# Side-chain changes in a minibinder against a glutathione transferase

The target was a glutathione transferase from Caenorhabditis auriculariae.

Target sequence: MVHYKLIYFNSRGYAETARQLFALAEVEYEDIRFEHQGPEWPKLKPNTPFGQVPLLEVDGKQIPQSLAITRYLANKFGYAGKSDEDKAWADAFADQIKDLIILFGPYHIAKHAGKSADELSAILKDSVRPGLEQFYTIIAKYLKQSKSGFLLDSGITYPDLILAELTTIIDNVDPIDKSKHPELFEHQNKVRSIPQIKKWIEKRPVTEN

Starting binder sequence: MSDEKKLKFFKYAYEAAAKFKDTMTDEEREEFDYLKEEVLEKGNITSSKVEAMQFLALELYDEQ

This is the structural model for those sequences.
Amino acid sequence: MVHYKLIYFNSRGYAETARQLFALAEVEYEDIRFEHQGPEWPKLKPNTPFGQVPLLEVDGKQIPQSLAITRYLANKFGYAGKSDEDKAWADAFADQIKDLIILFGPYHIAKHAGKSADELSAILKDSVRPGLEQFYTIIAKYLKQSKSGFLLDSGITYPDLILAELTTIIDNVDPIDKSKHPELFEHQNKVRSIPQIKKWIEKRPVTEN
Amino acid sequence: MSDEKKLKFFKYAYEAAAKFKDTMTDEEREEFDYLKEEVLEKGNITSSKVEAMQFLALELYDEQ
Repeated sequence: MVHYKLIYFNSRGYAETARQLFALAEVEYEDIRFEHQGPEWPKLKPNTPFGQVPLLEVDGKQIPQSLAITRYLANKFGYAGKSDEDKAWADAFADQIKDLIILFGPYHIAKHAGKSADELSAILKDSVRPGLEQFYTIIAKYLKQSKSGFLLDSGITYPDLILAELTTIIDNVDPIDKSKHPELFEHQNKVRSIPQIKKWIEKRPVTEN
Repeated sequence: MSDEKKLKFFKYAYEAAAKFKDTMTDEEREEFDYLKEEVLEKGNITSSKVEAMQFLALELYDEQ
């Protein structure tokens, strides 16, 4: 029996998709969480492959990088796509989502620096919203074309889990107009209605992020 | 982006990264000190230096 340990901060963040893959697969793991500003991270950081978390341990062997961890688990549990083409498209969607998350960088930096709500709003308007609207248009196209209600016709794959979490993250930062972009919420609802995901969301720690 | 806006975003990233000086590796601290000197002390502001400080700040924070 393989022993899994997932190591991250006490937040959804970059570890949540891996947690939901474990939930979907009904595979036991240790969900290790430490406080961002606590004493644990400075002690751990120098002993990690890239100075980063999340970190997945598989029988004590470390795998770094959130998307590498997610792809590893998705392939192992059967949520990475059926065909080579599906696997490539799942990875393409995941990479598109990562590109969008990068657009939020200046906003998150300003927030961590303690800037005013007016300054944060200006950054969203100027640096983030144009990319958000383009992303909504692109994702809506693929969700409308889909025969499964997920990003790929063959059924749920790991980028669906990332997208459902991203919808909440975006909505908390810059509320999404549901009348203009209903597909994102319909998709999120479909993902979160999966029994194993629903049970996990109901029992997981409540965190700000 | 104007040099005025570049400096604004650089200072935000600098302030964010500076909160985590105690967790920096020697390599990260060297990069932090280099960018601080070039931009804040010498006035050598470029888009690539703004991006480098932003990347450092986000990596140190880990909540992205």

All structures and binding effects described here came from computation, not measurement.

## The C-terminal tail and the end of helix 3

The first design carried Gln64→Arg and was predicted to bind about as well as the template, meaning the best binder so far, here the starting sequence. At the binder's C-terminus, Gln64 had rested against target Tyr14 and hydrogen-bonded to it through the main chain. Arginine kept the packing but not the bond. New contacts, from binder Ala16 to target His112 and from the backbone of binder Glu63 to target Tyr8, may have compensated. The change was not kept.

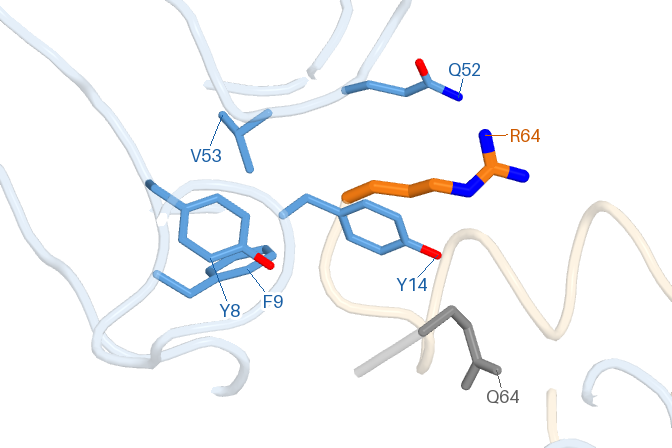
Gln64→Arg near target Tyr8, Phe9 and Tyr14, with the old binder laid onto the new pose, the old side chain gray, the new one orange and target residues blue. In every panel, a dashed line is a polar contact in that particular model; the text follows the consensus of the predictions, so the two can differ.

The next change, Asp62→Asn, tightened the binder's predicted hold on the target. In the tail, Asp62 had made a backbone hydrogen bond to target Tyr8 and lain against target Phe9, whereas asparagine only grazed these residues and target Tyr14. The contacts therefore did not explain the gain, although a neutral amide may have been cheaper than a carboxylate to shield from water. This design became the template.

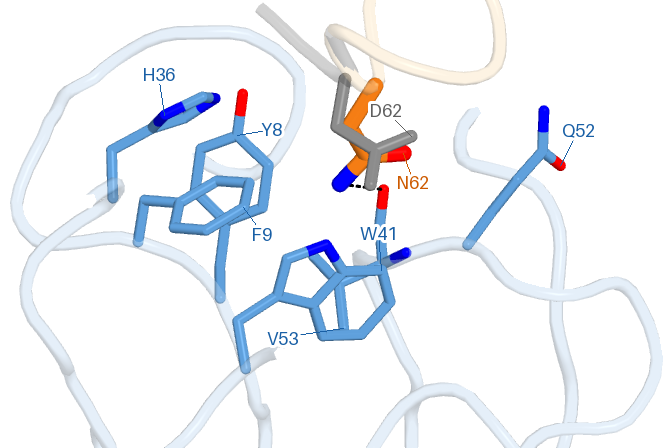
Asp62→Asn among target Tyr8, Phe9, Gln52 and Val53.

Glu59→Arg was computed to be favorable for binding. Near the end of helix 3, Glu59 had touched target Gln52 and formed a hydrogen bond with it. Arginine still leaned on Gln52 but bonded instead to the backbone of target Phe50. Its long side chain ends in hydrogen-bond donors, well suited to a loop carbonyl that a charged glutamate cannot satisfy. Arg59 was carried forward with Asn62.

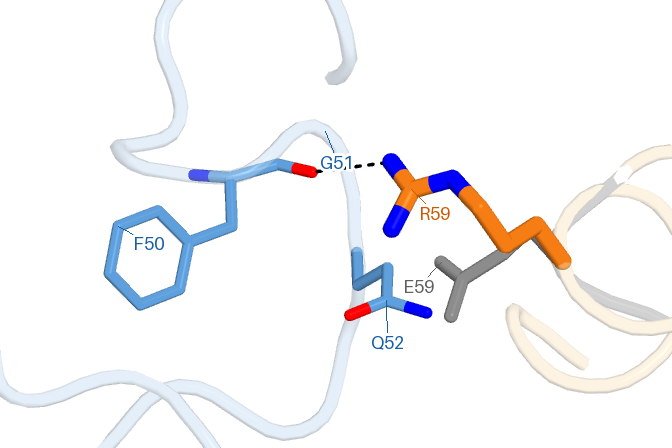
Glu59→Arg beside target Phe50, Gly51 and Gln52.

## Helix 1 and the target's His112–Lys115 segment

With Lys19→Arg, predicted binding came out weaker than for the template. Both side chains reached from helix 1 to hydrogen-bond with the backbone of target His112, so the contacts offered no clear reason. The compact ammonium tip of lysine may simply have fitted this helix end better than a broad guanidinium group. Lys19 stayed.

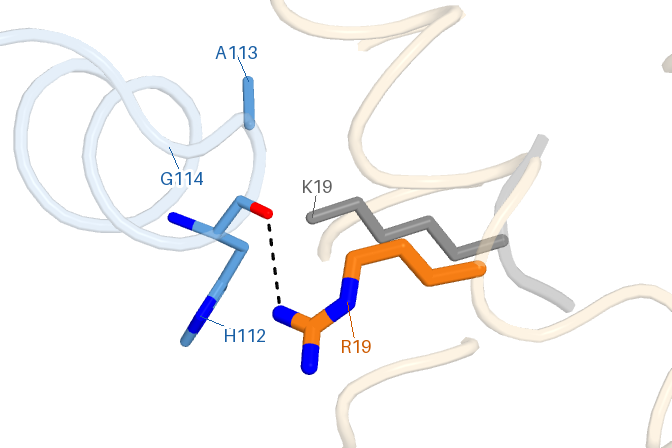
Lys19→Arg next to target His112, Ala113 and Gly114.

A design bearing Ala18→Lys + Glu63→Gln was expected to fall far behind the template. Position 18, on helix 1, had no lasting contact with the target in either form. Glu63 had lain against target Phe9 and Trp41, but glutamine found no stable partner, and the salt bridge from binder Glu15 to target Lys115 also disappeared. A new lysine one turn from Glu15 might have competed for its carboxylate, though the two changes could not be separated. Neither was kept.

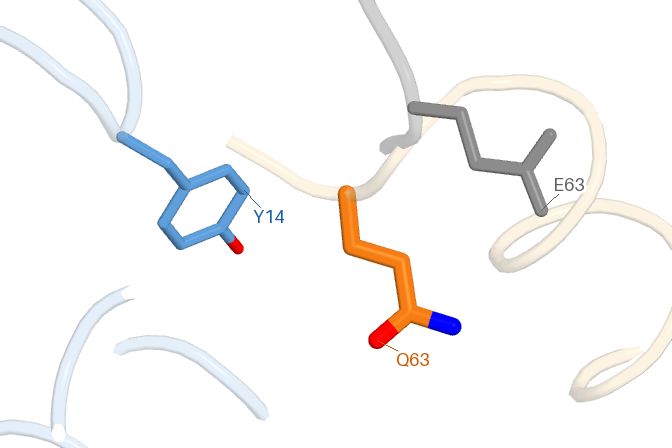
Glu63→Gln near target Tyr14, with the old binder laid onto the new pose.

Owing to Glu15→Asp, the modelled complex weakened. The salt bridge from helix 1 to target Lys115 survived, so charge pairing alone did not account for the difference. Aspartate is one methylene shorter and less favorable in a helix, and it may have maintained the bridge at greater cost. The template retained Glu15.

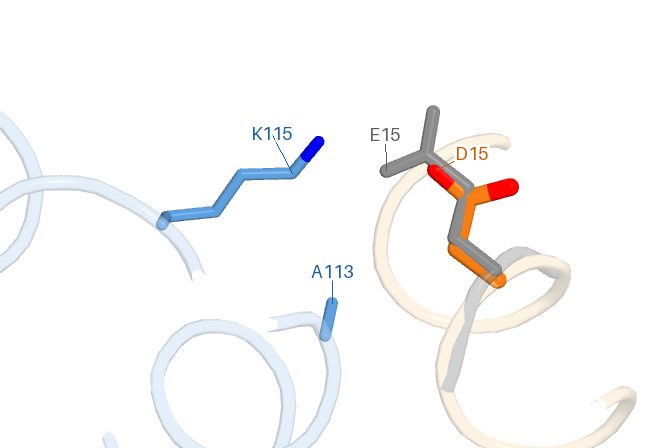
Glu15→Asp beside target Ala113 and Lys115.

Compared with the template, Glu15→Arg + Arg59→Glu was predicted to be far worse. No reliable binding arrangement emerged, so new contacts could not be assigned. The first change put a positive charge where glutamate had paired with target Lys115. The second removed the arginine that bonded to the backbone of target Phe50, undoing an earlier gain. Both plausibly contributed, and both were discarded.

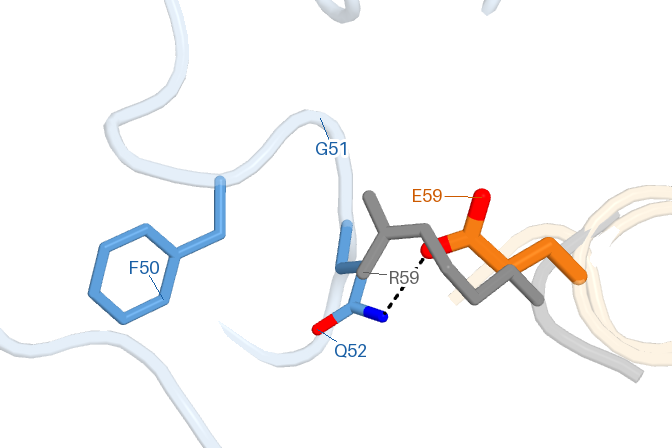
Arg59→Glu with target Phe50, Gly51 and Gln52.

## Aromatic positions on helices 1 and 3

Leu60→Phe + Tyr61→Arg greatly loosened the predicted hold on the target. At the end of helix 3, Leu60 had only brushed target Lys45, while Tyr61 had rested on target His112. The altered binder could not be placed with confidence. Crowding by phenylalanine and loss of the tyrosine ring were both possible causes, and the template was left unchanged.

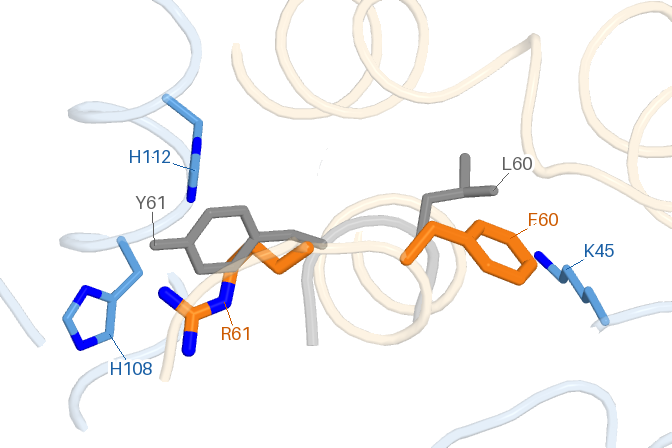
Leu60→Phe + Tyr61→Arg near target Lys45, His108 and His112.

The computed effect of Tyr12→Asp + Tyr61→Arg was strongly unfavorable. On helix 1, Tyr12 had covered target Ala110 and Lys115 and hydrogen-bonded to target Glu119. The binder now sat differently, with Asp12 against target Pro106, and Arg61 touching target Ala113 as well as His112. Aspartate offers little nonpolar surface and would tend to be repelled by Glu119, which may have encouraged the shift. Its share of the loss was not isolated, and the pair was dropped.

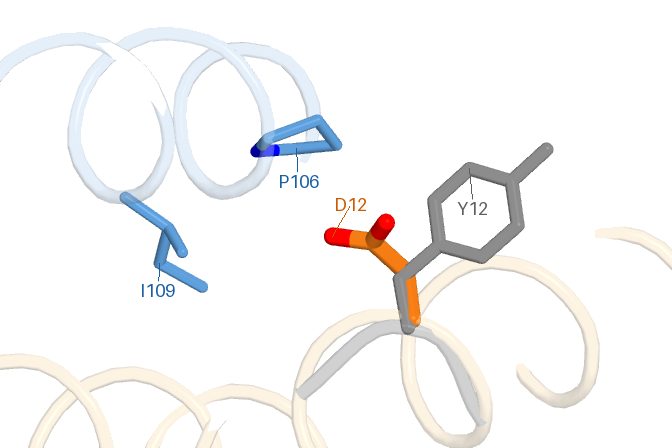
Tyr12→Asp near target Pro106 and Ile109, with the old binder laid onto the new pose.

With Tyr61→Trp + Glu63→Met, predicted binding was about equal to that of the template. Tryptophan preserved the contact with target His112 and extended to target His36, adding both packing and a backbone hydrogen bond. Methionine lay on target His108, away from target Phe9 and Trp41, which Glu63 had touched. Binder Gln64 also gained a hydrogen bond to target Gln52. A larger ring thus seemed acceptable at position 61, at least in this pairing, but the changes were not adopted.

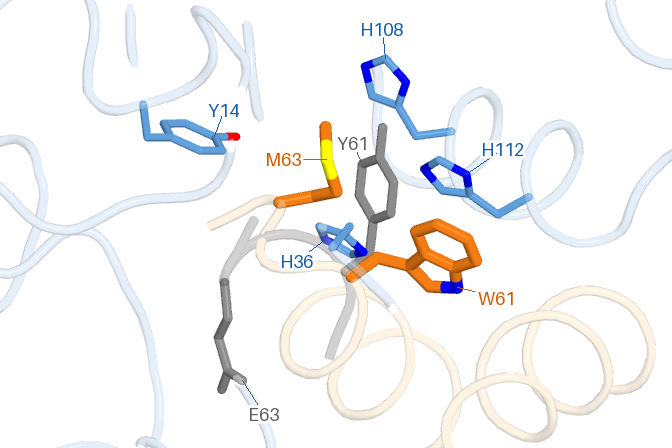
Tyr61→Trp + Glu63→Met among target Tyr14, His36, His108 and His112, with the old binder laid onto the new pose.

The design with Phe9→Tyr + Phe20→Met was expected to come out ahead of the template. Both positions lay on helix 1. Tyr9 rested on target Ile123, as phenylalanine had. Phe20 had lacked a persistent target contact, whereas Met20 reached target His36, and binder Lys19 additionally settled against target Ala113. Flexible methionine may have followed the surface more easily than a rigid ring, but neither change could be credited alone. Both entered the template.

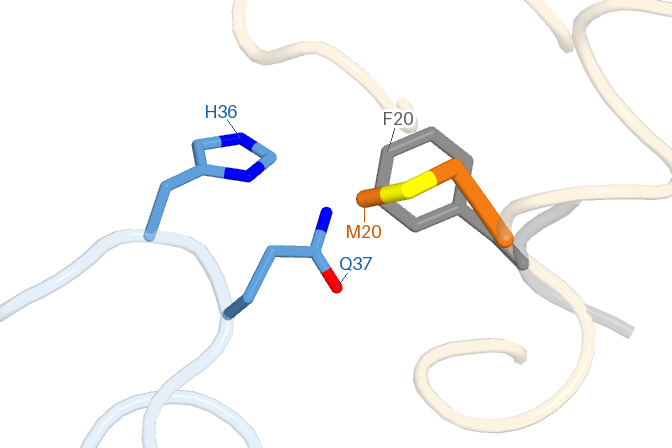
Phe20→Met beside target His36 and Gln37.

As a result of Tyr12→Ser + Tyr61→Asn, the modelled complex weakened sharply. In the current template, Tyr12 had spanned target Ala110, Lys115 and Ile123 while bonding to Glu119. Serine merely skimmed target Ile109, Ala113 and Lys115. Asn61 stayed on target His112 and added a hydrogen bond to it, and binder Glu15 came to touch Ala113. However, binder Tyr9 left Ile123, Lys19 left Ala113, and Asn62 lost its bond to the backbone of target Val53. Small polar groups apparently could not stand in for the two rings together, and both tyrosines were retained.

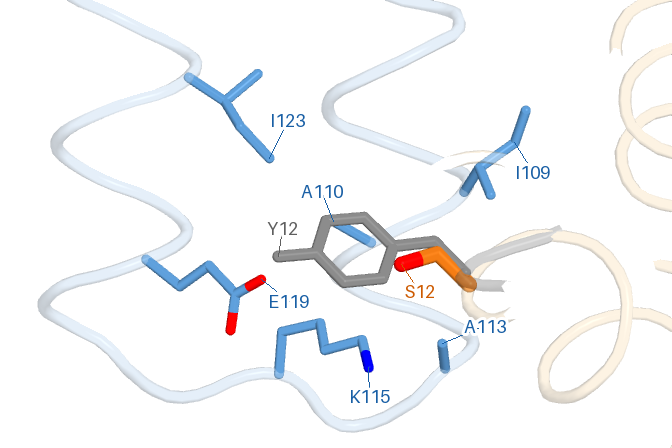
Tyr12→Ser with target Ala110, Lys115, Glu119 and Ile123.

## The tail and the target-facing sides of helices 1 and 2

Set against the template, the reversion Asn62→Asp was predicted to be worse. By this stage, Asn62 had nestled against target Phe9, Gln52 and Val53 and hydrogen-bonded to the Val53 backbone. With aspartate, the binder adopted another orientation, in which residue 62 touched and bonded to target His112. The result agreed with the earlier comparison and suggested that this site suited a neutral amide, which can donate as well as accept hydrogen bonds. Asn62 remained.

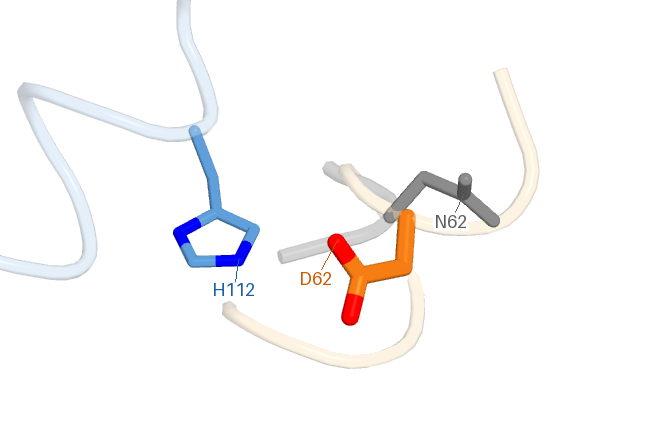
Asn62→Asp beside target His112, with the old binder laid onto the new pose.

The change Ala13→Val left the predicted grip on the target much looser. Ala13, on helix 1, had been only in glancing contact with target Ile109, and the valine design yielded no trustworthy model of the complex. A branched side chain may have been too bulky here, or may have disturbed the binder's helix. Alanine was kept.

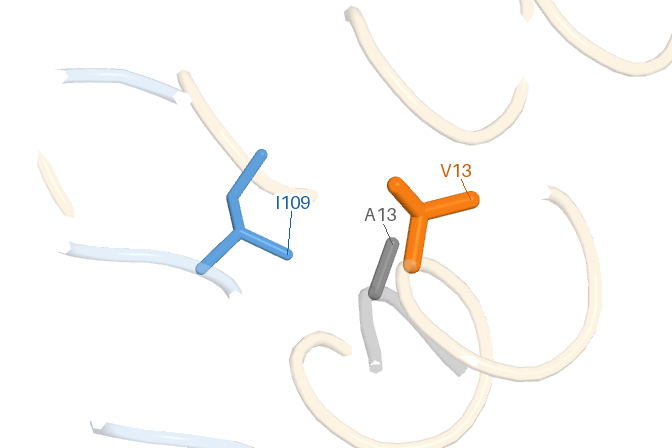
Ala13→Val next to target Ile109.

Glu63→Ile was computed to be roughly neutral for binding. In this template, Glu63 had hydrogen-bonded to target Tyr14 and His112 and lain against target His108. Isoleucine kept only the His108 contact, while binder Tyr9 and Lys19 lost their packing on target Ile123 and Ala113, respectively. The glutamate's bonds may have done little more than repay the cost of removing it from water. The template did not change.

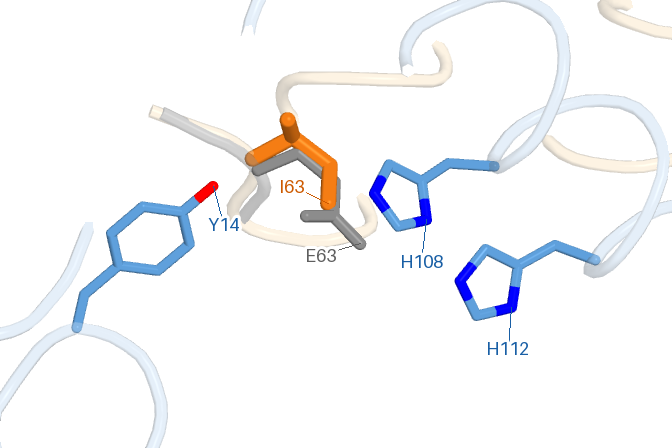
Glu63→Ile among target Tyr14, His108 and His112.

With Glu28→Gln + Gln64→Tyr, binding was predicted to be weaker than for the template. On helix 2, Glu28 had formed a salt bridge with target Lys45, and neutral glutamine held no regular contact. Gln64 had by now been hydrogen-bonded to target Tyr14, Val53 and Ser66, and had packed against Tyr14. Tyrosine made only faint contact with target Tyr14 and Gln52. Either loss of polar contacts could have explained the decline, and neither change was retained.

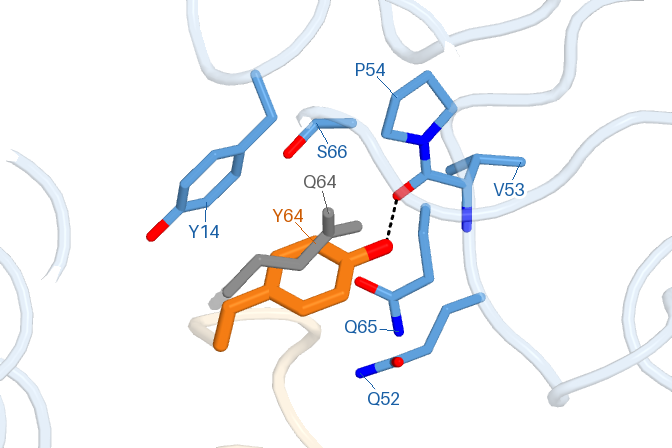
Gln64→Tyr near target Tyr14, Gln52, Val53 and Ser66.

A design with Tyr12→Leu + Thr23→Glu was expected to trail the template by a wide margin. Leucine reproduced neither the tyrosine's packing on target Ala110, Lys115 and Ile123 nor its bond to Glu119. At the end of helix 1, Thr23 had made a backbone hydrogen bond to target Lys45, but glutamate did not engage the target despite its complementary charge. Binder Tyr9 also lost Ile123. Nonpolar character alone seemed insufficient at position 12, although the accompanying change left this uncertain. Both were set aside.

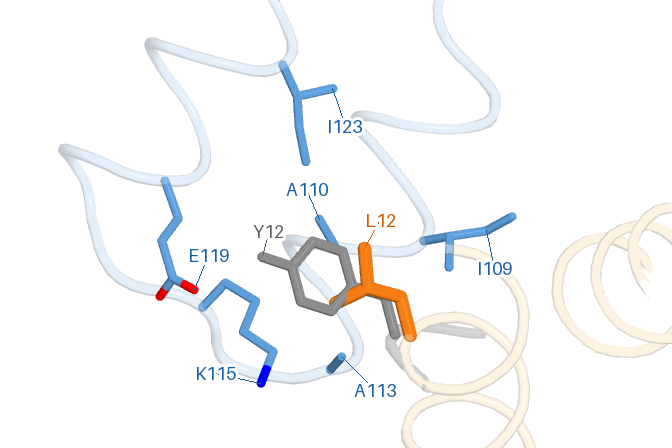
Tyr12→Leu with target Ala110, Lys115, Glu119 and Ile123.

## The assembled interface

The best design overall carried Phe9→Tyr + Phe20→Met + Glu59→Arg + Asp62→Asn. It was predicted to bind far better than the starting binder, and its interface was modelled with confidence.

Final binder sequence: MSDEKKLKYFKYAYEAAAKMKDTMTDEEREEFDYLKEEVLEKGNITSSKVEAMQFLALRLYNEQ

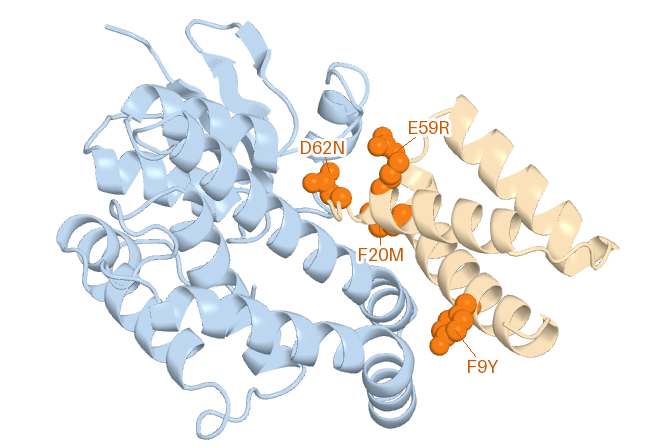
The whole final complex, with the target pale blue, the binder pale orange and the side chains that differ from the start shown as orange spheres.

Along helix 1, the predictions favored a tyrosine at position 12, with its ring on target Ala110, Lys115 and Ile123 and its hydroxyl available to Glu119. Every replacement fared much worse, though each came with a second change. They also favored a small alanine at 13, glutamate at 15 for target Lys115, and lysine at 19 for the target His112 backbone. Tyr9 and Met20, facing target Ile123 and His36, were supported only as a pair.

At the other end of the binder, the preferred residues were arginine at 59 for the target Phe50 backbone and asparagine at 62 for that of Val53. An aromatic ring at 61, against target His112, appeared safest. Position 63 tolerated isoleucine, and position 64 tolerated arginine in the starting sequence. Binder Gln54 and Leu58 on target Ile109, and Ala16 on target His112 and Ala113, were never varied. The contacts of binder Thr23 and Glu28 with target Lys45 were changed only in combinations.

The predictions argued against acidic residues at binder positions 59 and 62, valine at 13, aspartate at 15 and arginine at 19. Overall, they favored preserving the aromatic packing and the acids facing the target's lysines, while offering well-placed hydrogen-bond donors to the backbone of its Phe50–Val53 loop.